# A minibinder at the helical surface of an ETS domain

The binder covers a largely helical surface of an ETS domain-containing protein from Protostomia, where exposed aromatic and aliphatic side chains lie beside a cluster of basic residues. The starting design has 80 residues and meets this surface with three helices.

Target sequence: GSGPIQLWQFLLELLMDATCQNFICWTGDGWEFKLTDPDEVAKKWGARKNKPKMNYEKLSRGLRYYYDKNIIHKTSGKRYVYRFVCDMEGLLGGCTPGRLFQIYGLTPQSDKEGGEM

Starting binder: DDEEERKQAEFAASEEGQKIKKIILSIIAIYNEKLKELAKRGESKEEVKKVRKEFKEILDAFFKLLNERYEKFMAAKKQQ

The two are predicted to dock like this:
């Protein structure tokens, strides 16, 4: 698979999907999250990357590459618990999501039913 | 050998990768606060669904941008 999706991005996409709360969820402490069913998360990751032999051992190795680069850290002493590393101080500087779209030349995808707005 | 994972981590750590990641997480924080506000006001399920759809579309656009920039980063490294 040559899919462009990064592991941290994939985990975040699952966390934003309410139907996935049975196997991955925010703990409620900032950006901390838990893989409540790590085998299912790894299975879905494998499906996304077209790697059917993916498992949690391999997925967790991918997460370890993030630690020294401050992308995601492991929560010490808690099994399957990680945290996105992010300094939120002044990030948007008054920018709305719509303004960010304008800056990056993006258009929200809202046309699946042809203007049912 | 975890070559793909190492390269993903290199892009994620890059100036552009960190910038886009920070934007995405900020949008999620804004979205979560808006949902809390709607719940506190007792807004209808239809209004909550509409807000969720709007933010999902915004997030998907930035995830697509992230993918495009990662591909560009990887193409540039191959030419070195």
């Amino acid at each position: 698979g040559s899919g462009p999706i990064q592991l941290w991005q994939f985990l975040l996409e699952l966390l934003m999907d309410a139907t996935c709360q049975n196997f991955i969820c925010w703990t409620g402490d900032g950006w901390e999250f838990k893989l409540t069913d790590p085998d299912e998360v790894a299975k879905k990751w494998g499906a996304r990357k077209n790697k059917p032999k993916m498992n949690y051992e391999k997925l967790s190795r991918g997460l370890r590459y993030y630690y020294d680069k401050n992308i995601i850290h492991k929560t010490s002493g808690k099994r399957y618990v990680y945290r996105f590393v992010c300094d939120m101080e002044g990030l948007l500087g008054g920018c709305t999501p719509g303004r960010l779209f304008q800056i990056y030349g993006l258009t929200p995808q809202s046309d699946k039913e042809g203007g049912e707005m | 050998d975890d070559e793909e994972e190492r390269k993903q981590a290199e892009f994620a750590a890059s100036e552009e990768g960190q910038k886009i990641k920070k934007i995405i997480l900020s949008i999620i924080a804004i979205y979560n606060e808006k949902l809390k506000e709607l719940a506190k006001r007792g807004e209808s399920k239809e209004e909550v669904k509409k807000v969720r759809k709007e933010f999902k579309e915004i997030l998907d656009a930035f995830f697509k941008l992230l993918n495009e920039r990662y591909e560009k980063f990887m193409a540039a490294k191959k030419q070195q």

All structures and binding effects described here, however plausible, are computed rather than measured. Each variant is made from, and compared with, the baseline, meaning the best design so far. Residues belong to the binder unless labelled as the target's.

## The interface margins

Variant F11M+E71I edits F11 in helix 1, which rests against target Q6, and E71 in helix 3, which meets target P4. As a result, predicted affinity decreases. I71 retains its contact, but M11 only grazes target Q6, and F63 loses target L12. Looser packing may be responsible, although neither edit is isolated.

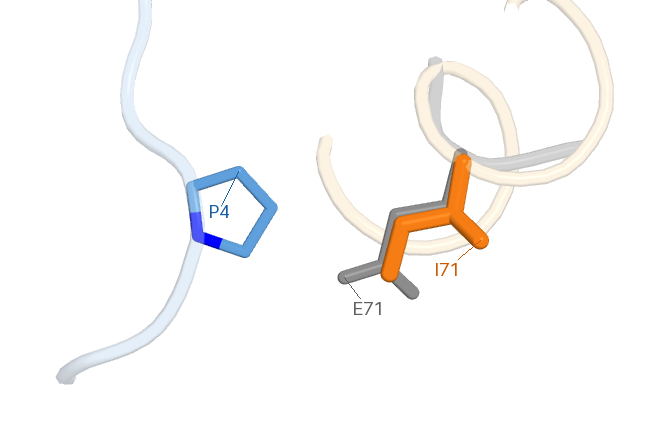
E71I beside target P4, with the old side chain in gray, the new one in orange and target residues in blue. These views use one predicted model apiece and draw its polar contacts as dashes; the discussion ignores those that don't recur across predictions.

A13R+R69Y replaces A13 in helix 1, lying against target K69, and R69 in helix 3, which brushes target Y104. Following these edits, the modelled complex is far less stable. The binder can no longer be placed reliably. Crowding and repulsion between R13 and the target lysine are possible causes, but Y69 may contribute.

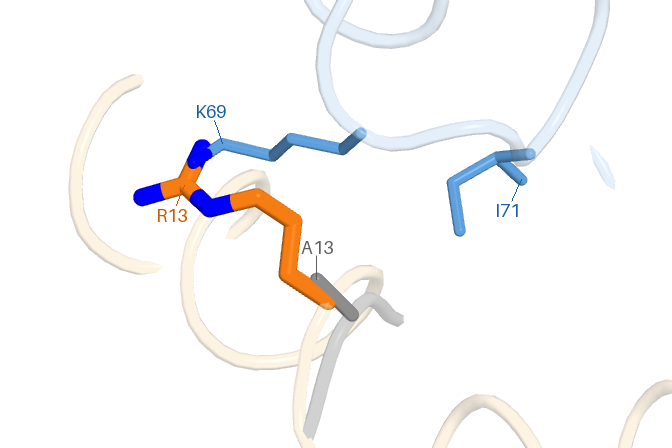
A13R near target K69 and I71, with the variant superimposed on the earlier pose.

## The central hydrophobic surface

L25F changes a helix 2 leucine seated against target L12, W31 and C86. The prediction marks this variant as affinity-enhancing, and it becomes the baseline. F25 keeps those partners and adds target W8 and F84, suggesting that the ring fills this aromatic pocket better. Elsewhere, Q8 gains a hydrogen bond to target Y66, while K21 loses one to the backbone of target I71.

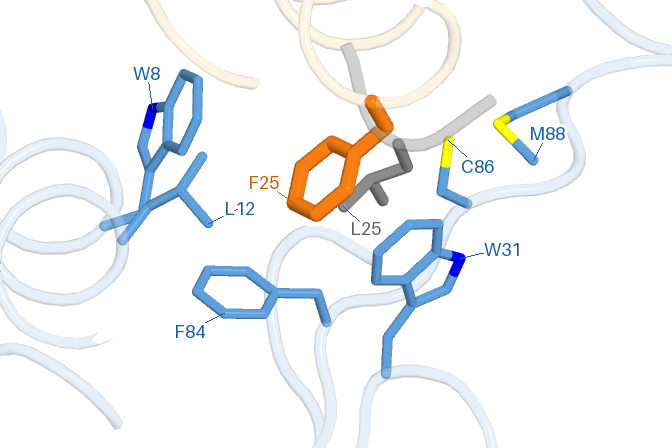
L25F among target W8, L12, W31, F84, C86 and M88.

In helix 3, F62L+L66P replaces F62, which contacts target Y104 and L106, and L66, which contacts target W8 and Q9. Predicted affinity falls sharply as a result. L62 has no lasting partner, P66 keeps only target Q9, and helix 1 loses the E4 salt bridges and the Q8 bond to target Y66. Proline, lacking a backbone amide hydrogen, probably distorts the helix, and the missing ring may add to the cost.

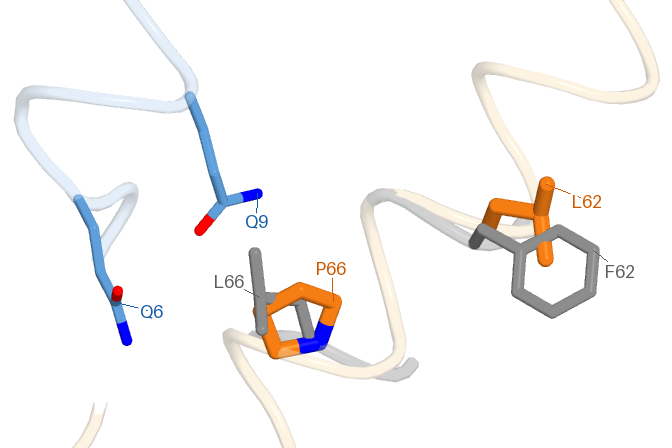
L66P and F62L with target Q6 and Q9, the old binder superimposed on the new pose.

## Helix 1 and the flanks of the central surface

E4Q+A9L alters E4, salt-bridged to target K49 and K51, and A9, tucked against target Y65, Y66 and K69. After these edits, the complex is expected to be much less stable. No dependable binding arrangement emerges. Leucine may be too large for the alanine's space, and glutamine gives up a complementary charge, but these effects are not separated.

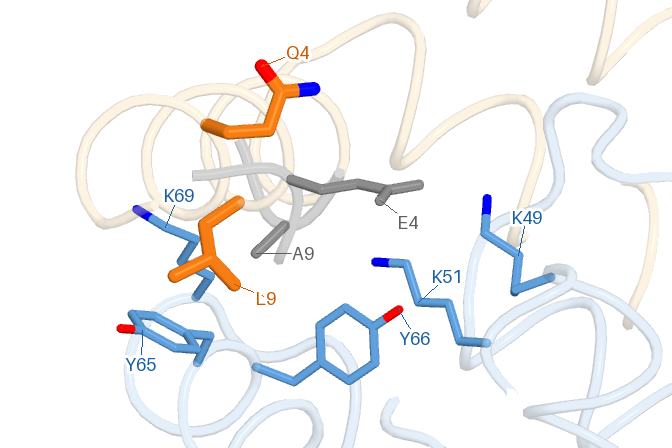
A9L and E4Q overlaid on the earlier pose, with target K49, K51, Y65, Y66 and K69.

F11M+I27V changes F11, beside target Q6, and I27 in helix 2, which has no persistent target contact. The variant is predicted to be strongly affinity-lowering. M11 scarcely reaches the target and V27 stays unengaged, but the binder shifts. F25 loses target W8 and L66 loses target Q9, while Q8 trades its bond to target Y66 for the backbone of target I5. Altered packing within the binder could explain the movement.

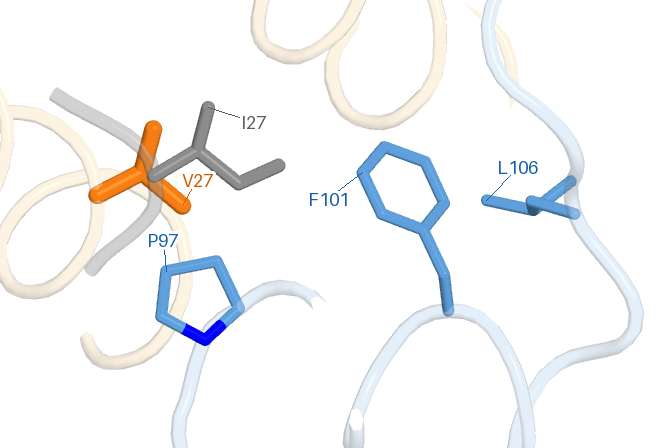
I27V with target P97, F101 and L106.

E5F+N32R replaces E5, which lies against target G62 and Y65, and N32, an unengaged helix 2 residue. As a result, computed affinity increases, and both edits enter the baseline. F5 additionally reaches target L7 and W45, while R32 lies on target W31 and hydrogen-bonds to the backbone of target G30. The gain could reflect the arginine's reach, the removal of a charge from a fairly nonpolar site, or both.

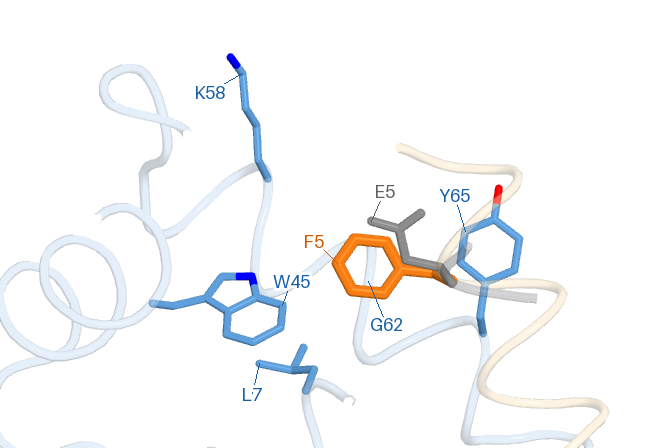
E5F among target L7, W45, K58, G62 and Y65.

## The faces of helices 2 and 3

E54N neutralizes a helix 3 residue without a regular target partner. Following this edit, the modelled complex is about equally stable. N54 is also unengaged, so this charge appears to matter little.

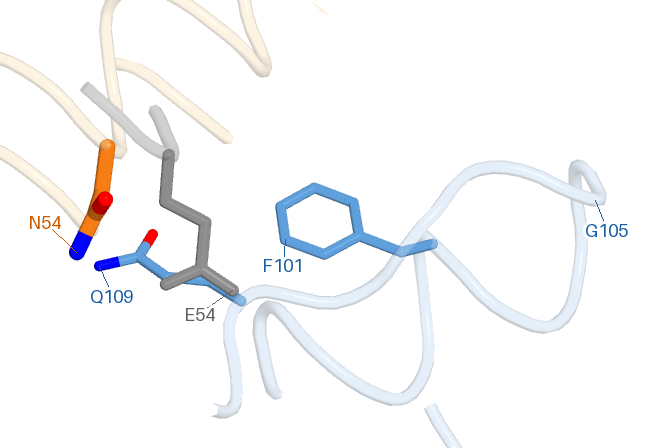
E54N with target F101, G105 and Q109.

K21R+I28V+F62W+M74V spans both helices. K21 meets target W8 and the backbone of target V85, I28 touches target L12, M16 and W31, F62 touches target Y104, and M74 has no steady partner. The variant is computed to be affinity-enhancing, and all four edits are carried forward. Each new residue keeps the same partners, while contact with target W8 is gained by F25 and lost by A12. These contacts do not clearly explain the improvement.

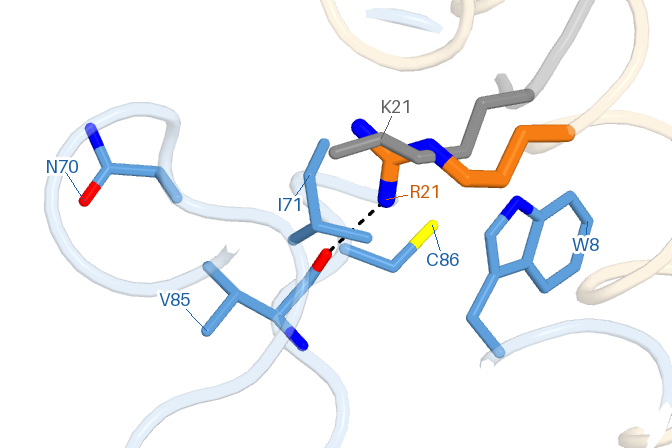
K21R with target W8, N70, I71, V85 and C86.

L66S shortens the leucine resting on target W8 and Q9. Predicted affinity holds, and the baseline is retained. S66 hydrogen-bonds to target Q6 and Q9, and I24 now meets target W8, plausibly offsetting the lost hydrophobic contact.

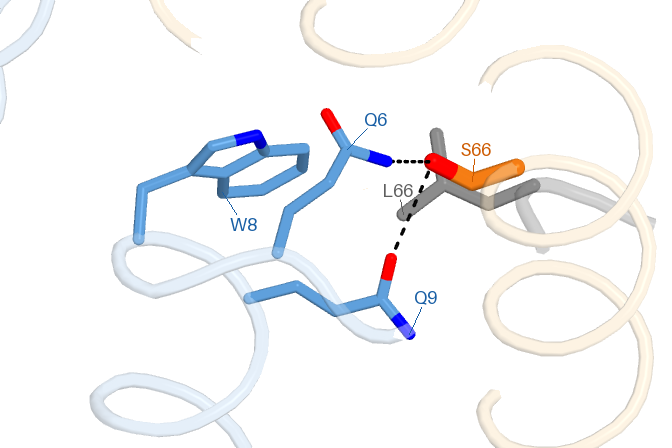
L66S beside target Q6, W8 and Q9.

In Y31R+R32K+E57R+K78Q, the original Y31 touches target M16, R32 engages target W26, G30 and W31, and E57 and K78 lack stable contacts. The resulting complex is predicted to be about as stable as the baseline, which stands. R31 adds a hydrogen bond to the backbone of target M16, whereas K32 keeps the bond to target G30 but loses the tryptophans. Gains and losses may cancel.

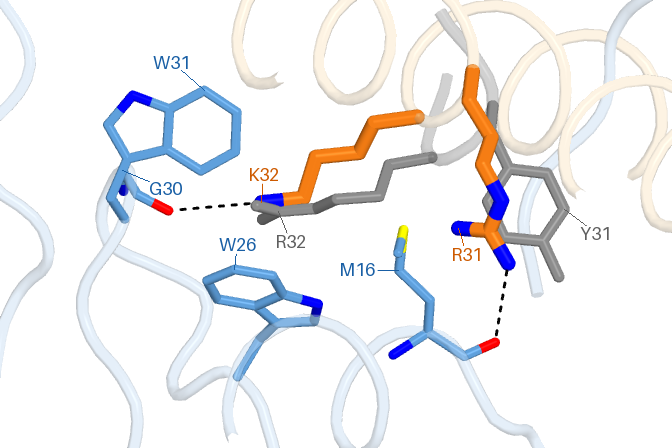
R32K and Y31R with target M16, W26, G30 and W31.

## Aromatic positions around the interface

E4D+F5Y+Y31E+Y70F edits E4, paired with target K49; F5, against target L7, W45, G62 and Y65; Y31, on target M16; and Y70, on target P4 and Q6. The variant is modelled as affinity-preserving and is not adopted. D4, Y5 and F70 keep their partners, Y5 adds a hydrogen bond to target W45, and E31 largely withdraws. Mostly conserved chemistry probably accounts for the tolerance.

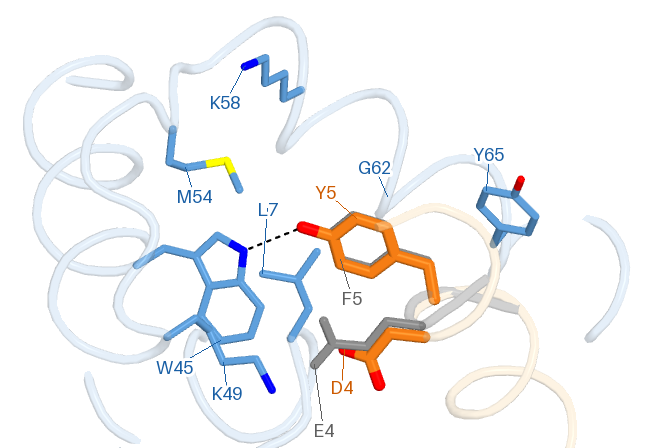
F5Y and E4D with target L7, W45, K49, G62 and Y65.

I24L+F63L changes I24, only just reaching target W8 and L12, and F63, which covers target Q9, L12 and E13. As a result, expected affinity decreases. L24 sits more firmly on its partners, but L63 loses target L12 and F25 loses target W8. The smaller L63 may cover the target helix less well, or L24 may compete with F25.

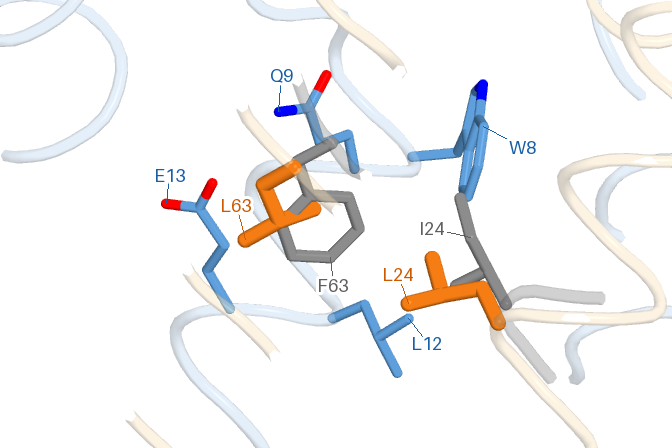
F63L and I24L with target W8, Q9, L12 and E13.

## The helix 1 site and the start of helix 2

F5A+R21H removes the ring beside target L7, W45, G62 and Y65, and the arginine engaging target W8 and V85. Following these edits, computed stability is about the same, leaving the baseline in place. A5 keeps only target Y65, and H21 only target W8. Neither the ring nor the arginine's hydrogen bond appears essential.

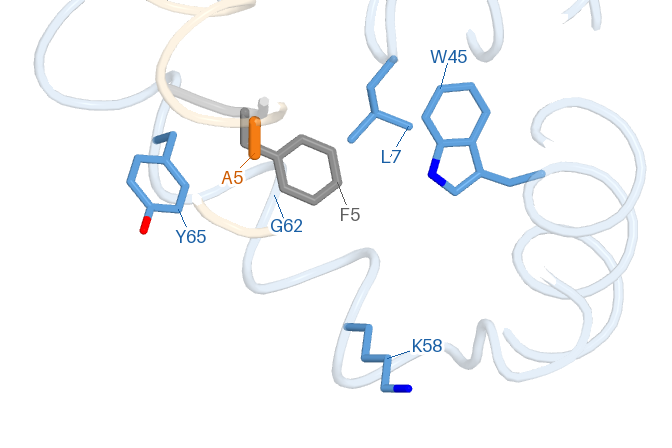
F5A among target L7, W45, K58, G62 and Y65.

F5N alone puts a small polar residue in place of the same ring. This variant is predicted to preserve affinity and is not carried forward. N5 touches target G62 and Y65 but not target L7 or W45. The earlier gain from E5F+N32R therefore seems to owe little to the phenyl ring.

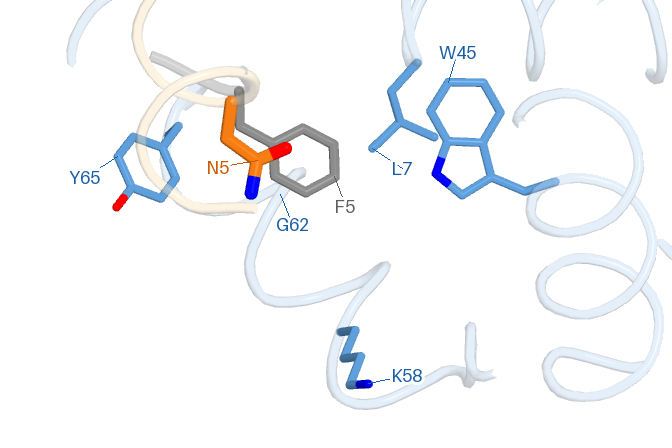
F5N among target L7, W45, K58, G62 and Y65.

E4D+F5Y shortens the acid paired with target K49 and adds a hydroxyl to the ring near target W45. Modelled affinity holds, and the baseline is unchanged. D4 maintains the salt bridge, and Y5 hydrogen-bonds to target W45, perhaps only repaying the cost of taking its hydroxyl out of water.

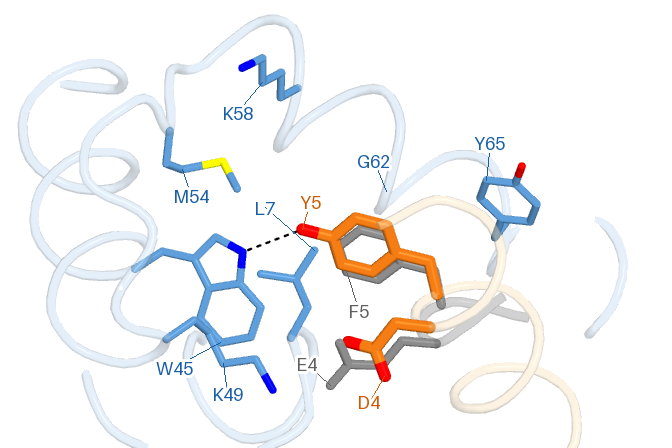
F5Y and E4D near target L7, W45, K49, G62 and Y65.

Q8L replaces a glutamine that touches target Q6 and hydrogen-bonds to target Y66 and the backbone of target L7. After this edit, the predicted complex is far less stable. The binder's position becomes uncertain. Leucine is similar in size but cannot form these bonds, which suggests that they anchor helix 1.

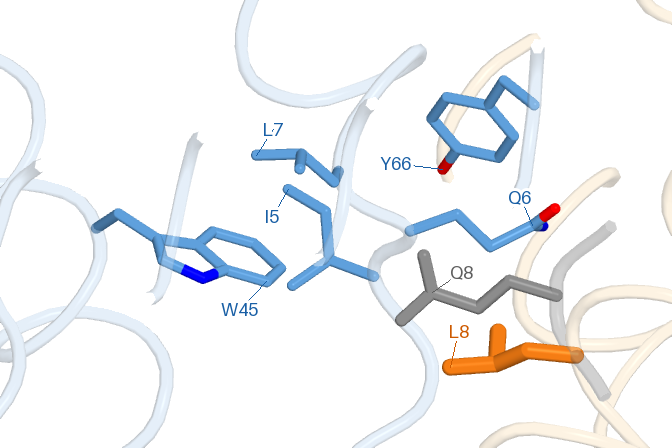
Q8L overlaid on the earlier pose, with target I5, Q6, L7, W45 and Y66.

R21Y+S26A edits R21, which meets target W8 and the backbone of target V85, and S26, which skims target M88, L91 and L100. The variant is predicted to be affinity-preserving, and the baseline stays. Y21 keeps the arginine's contacts, adds target I71 and C86, and bonds to the backbone of target I71, while A26 remains marginal. The contacts do not explain why no benefit follows.

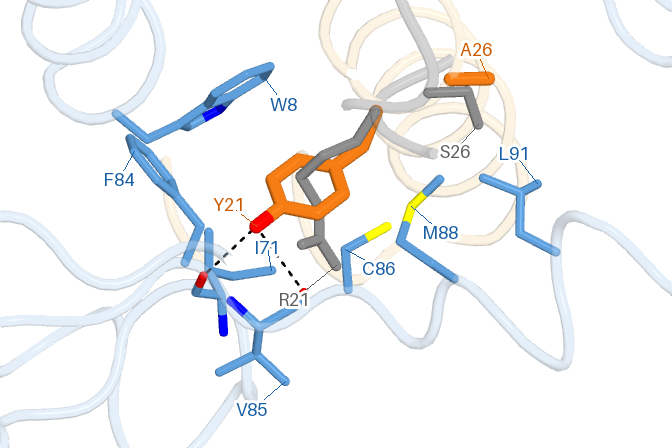
R21Y and S26A with target W8, I71, V85, C86, M88 and L91.

## The complete interface

The best design carries E5F+K21R+L25F+I28V+N32R+F62W+M74V. Its interface is modelled with confidence, and it is predicted to bind far better than the starting design.

Final binder: DDEEFRKQAEFAASEEGQKIRKIIFSIVAIYREKLKELAKRGESKEEVKKVRKEFKEILDAWFKLLNERYEKFVAAKKQQ

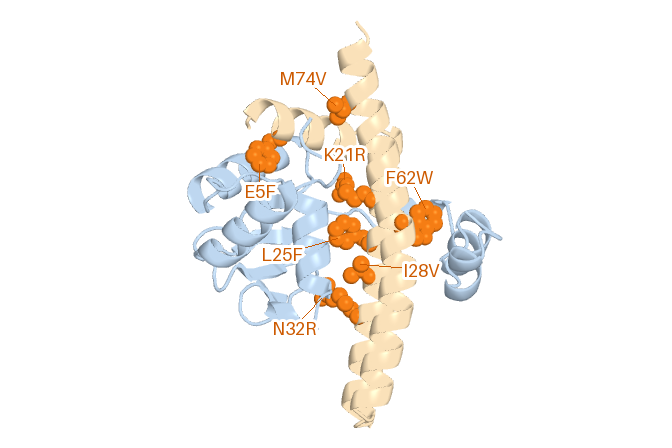
The final complex, with the target in pale blue, the binder in pale orange and side chains that differ from the start as orange spheres.

The predictions most clearly favor an aromatic residue at binder position 25, filling the pocket around target L12, W31 and F84, and a hydrogen-bonding glutamine at position 8. Single edits support both. Combined edits suggest, less firmly, an acid at position 4 facing target K49, small residues at 9 and 13, a long basic side chain at 32 reaching target G30, and aromatic rings at 62 and 63. Positions 5, 21 and 31 accept varied chemistry, and 66 takes leucine or serine.

The predictions disfavor leucine at position 8 and, with the uncertainty of paired edits, proline at 66, bulk at 9 or 13, and F11M. Extra contacts at tolerant positions do not by themselves raise predicted affinity.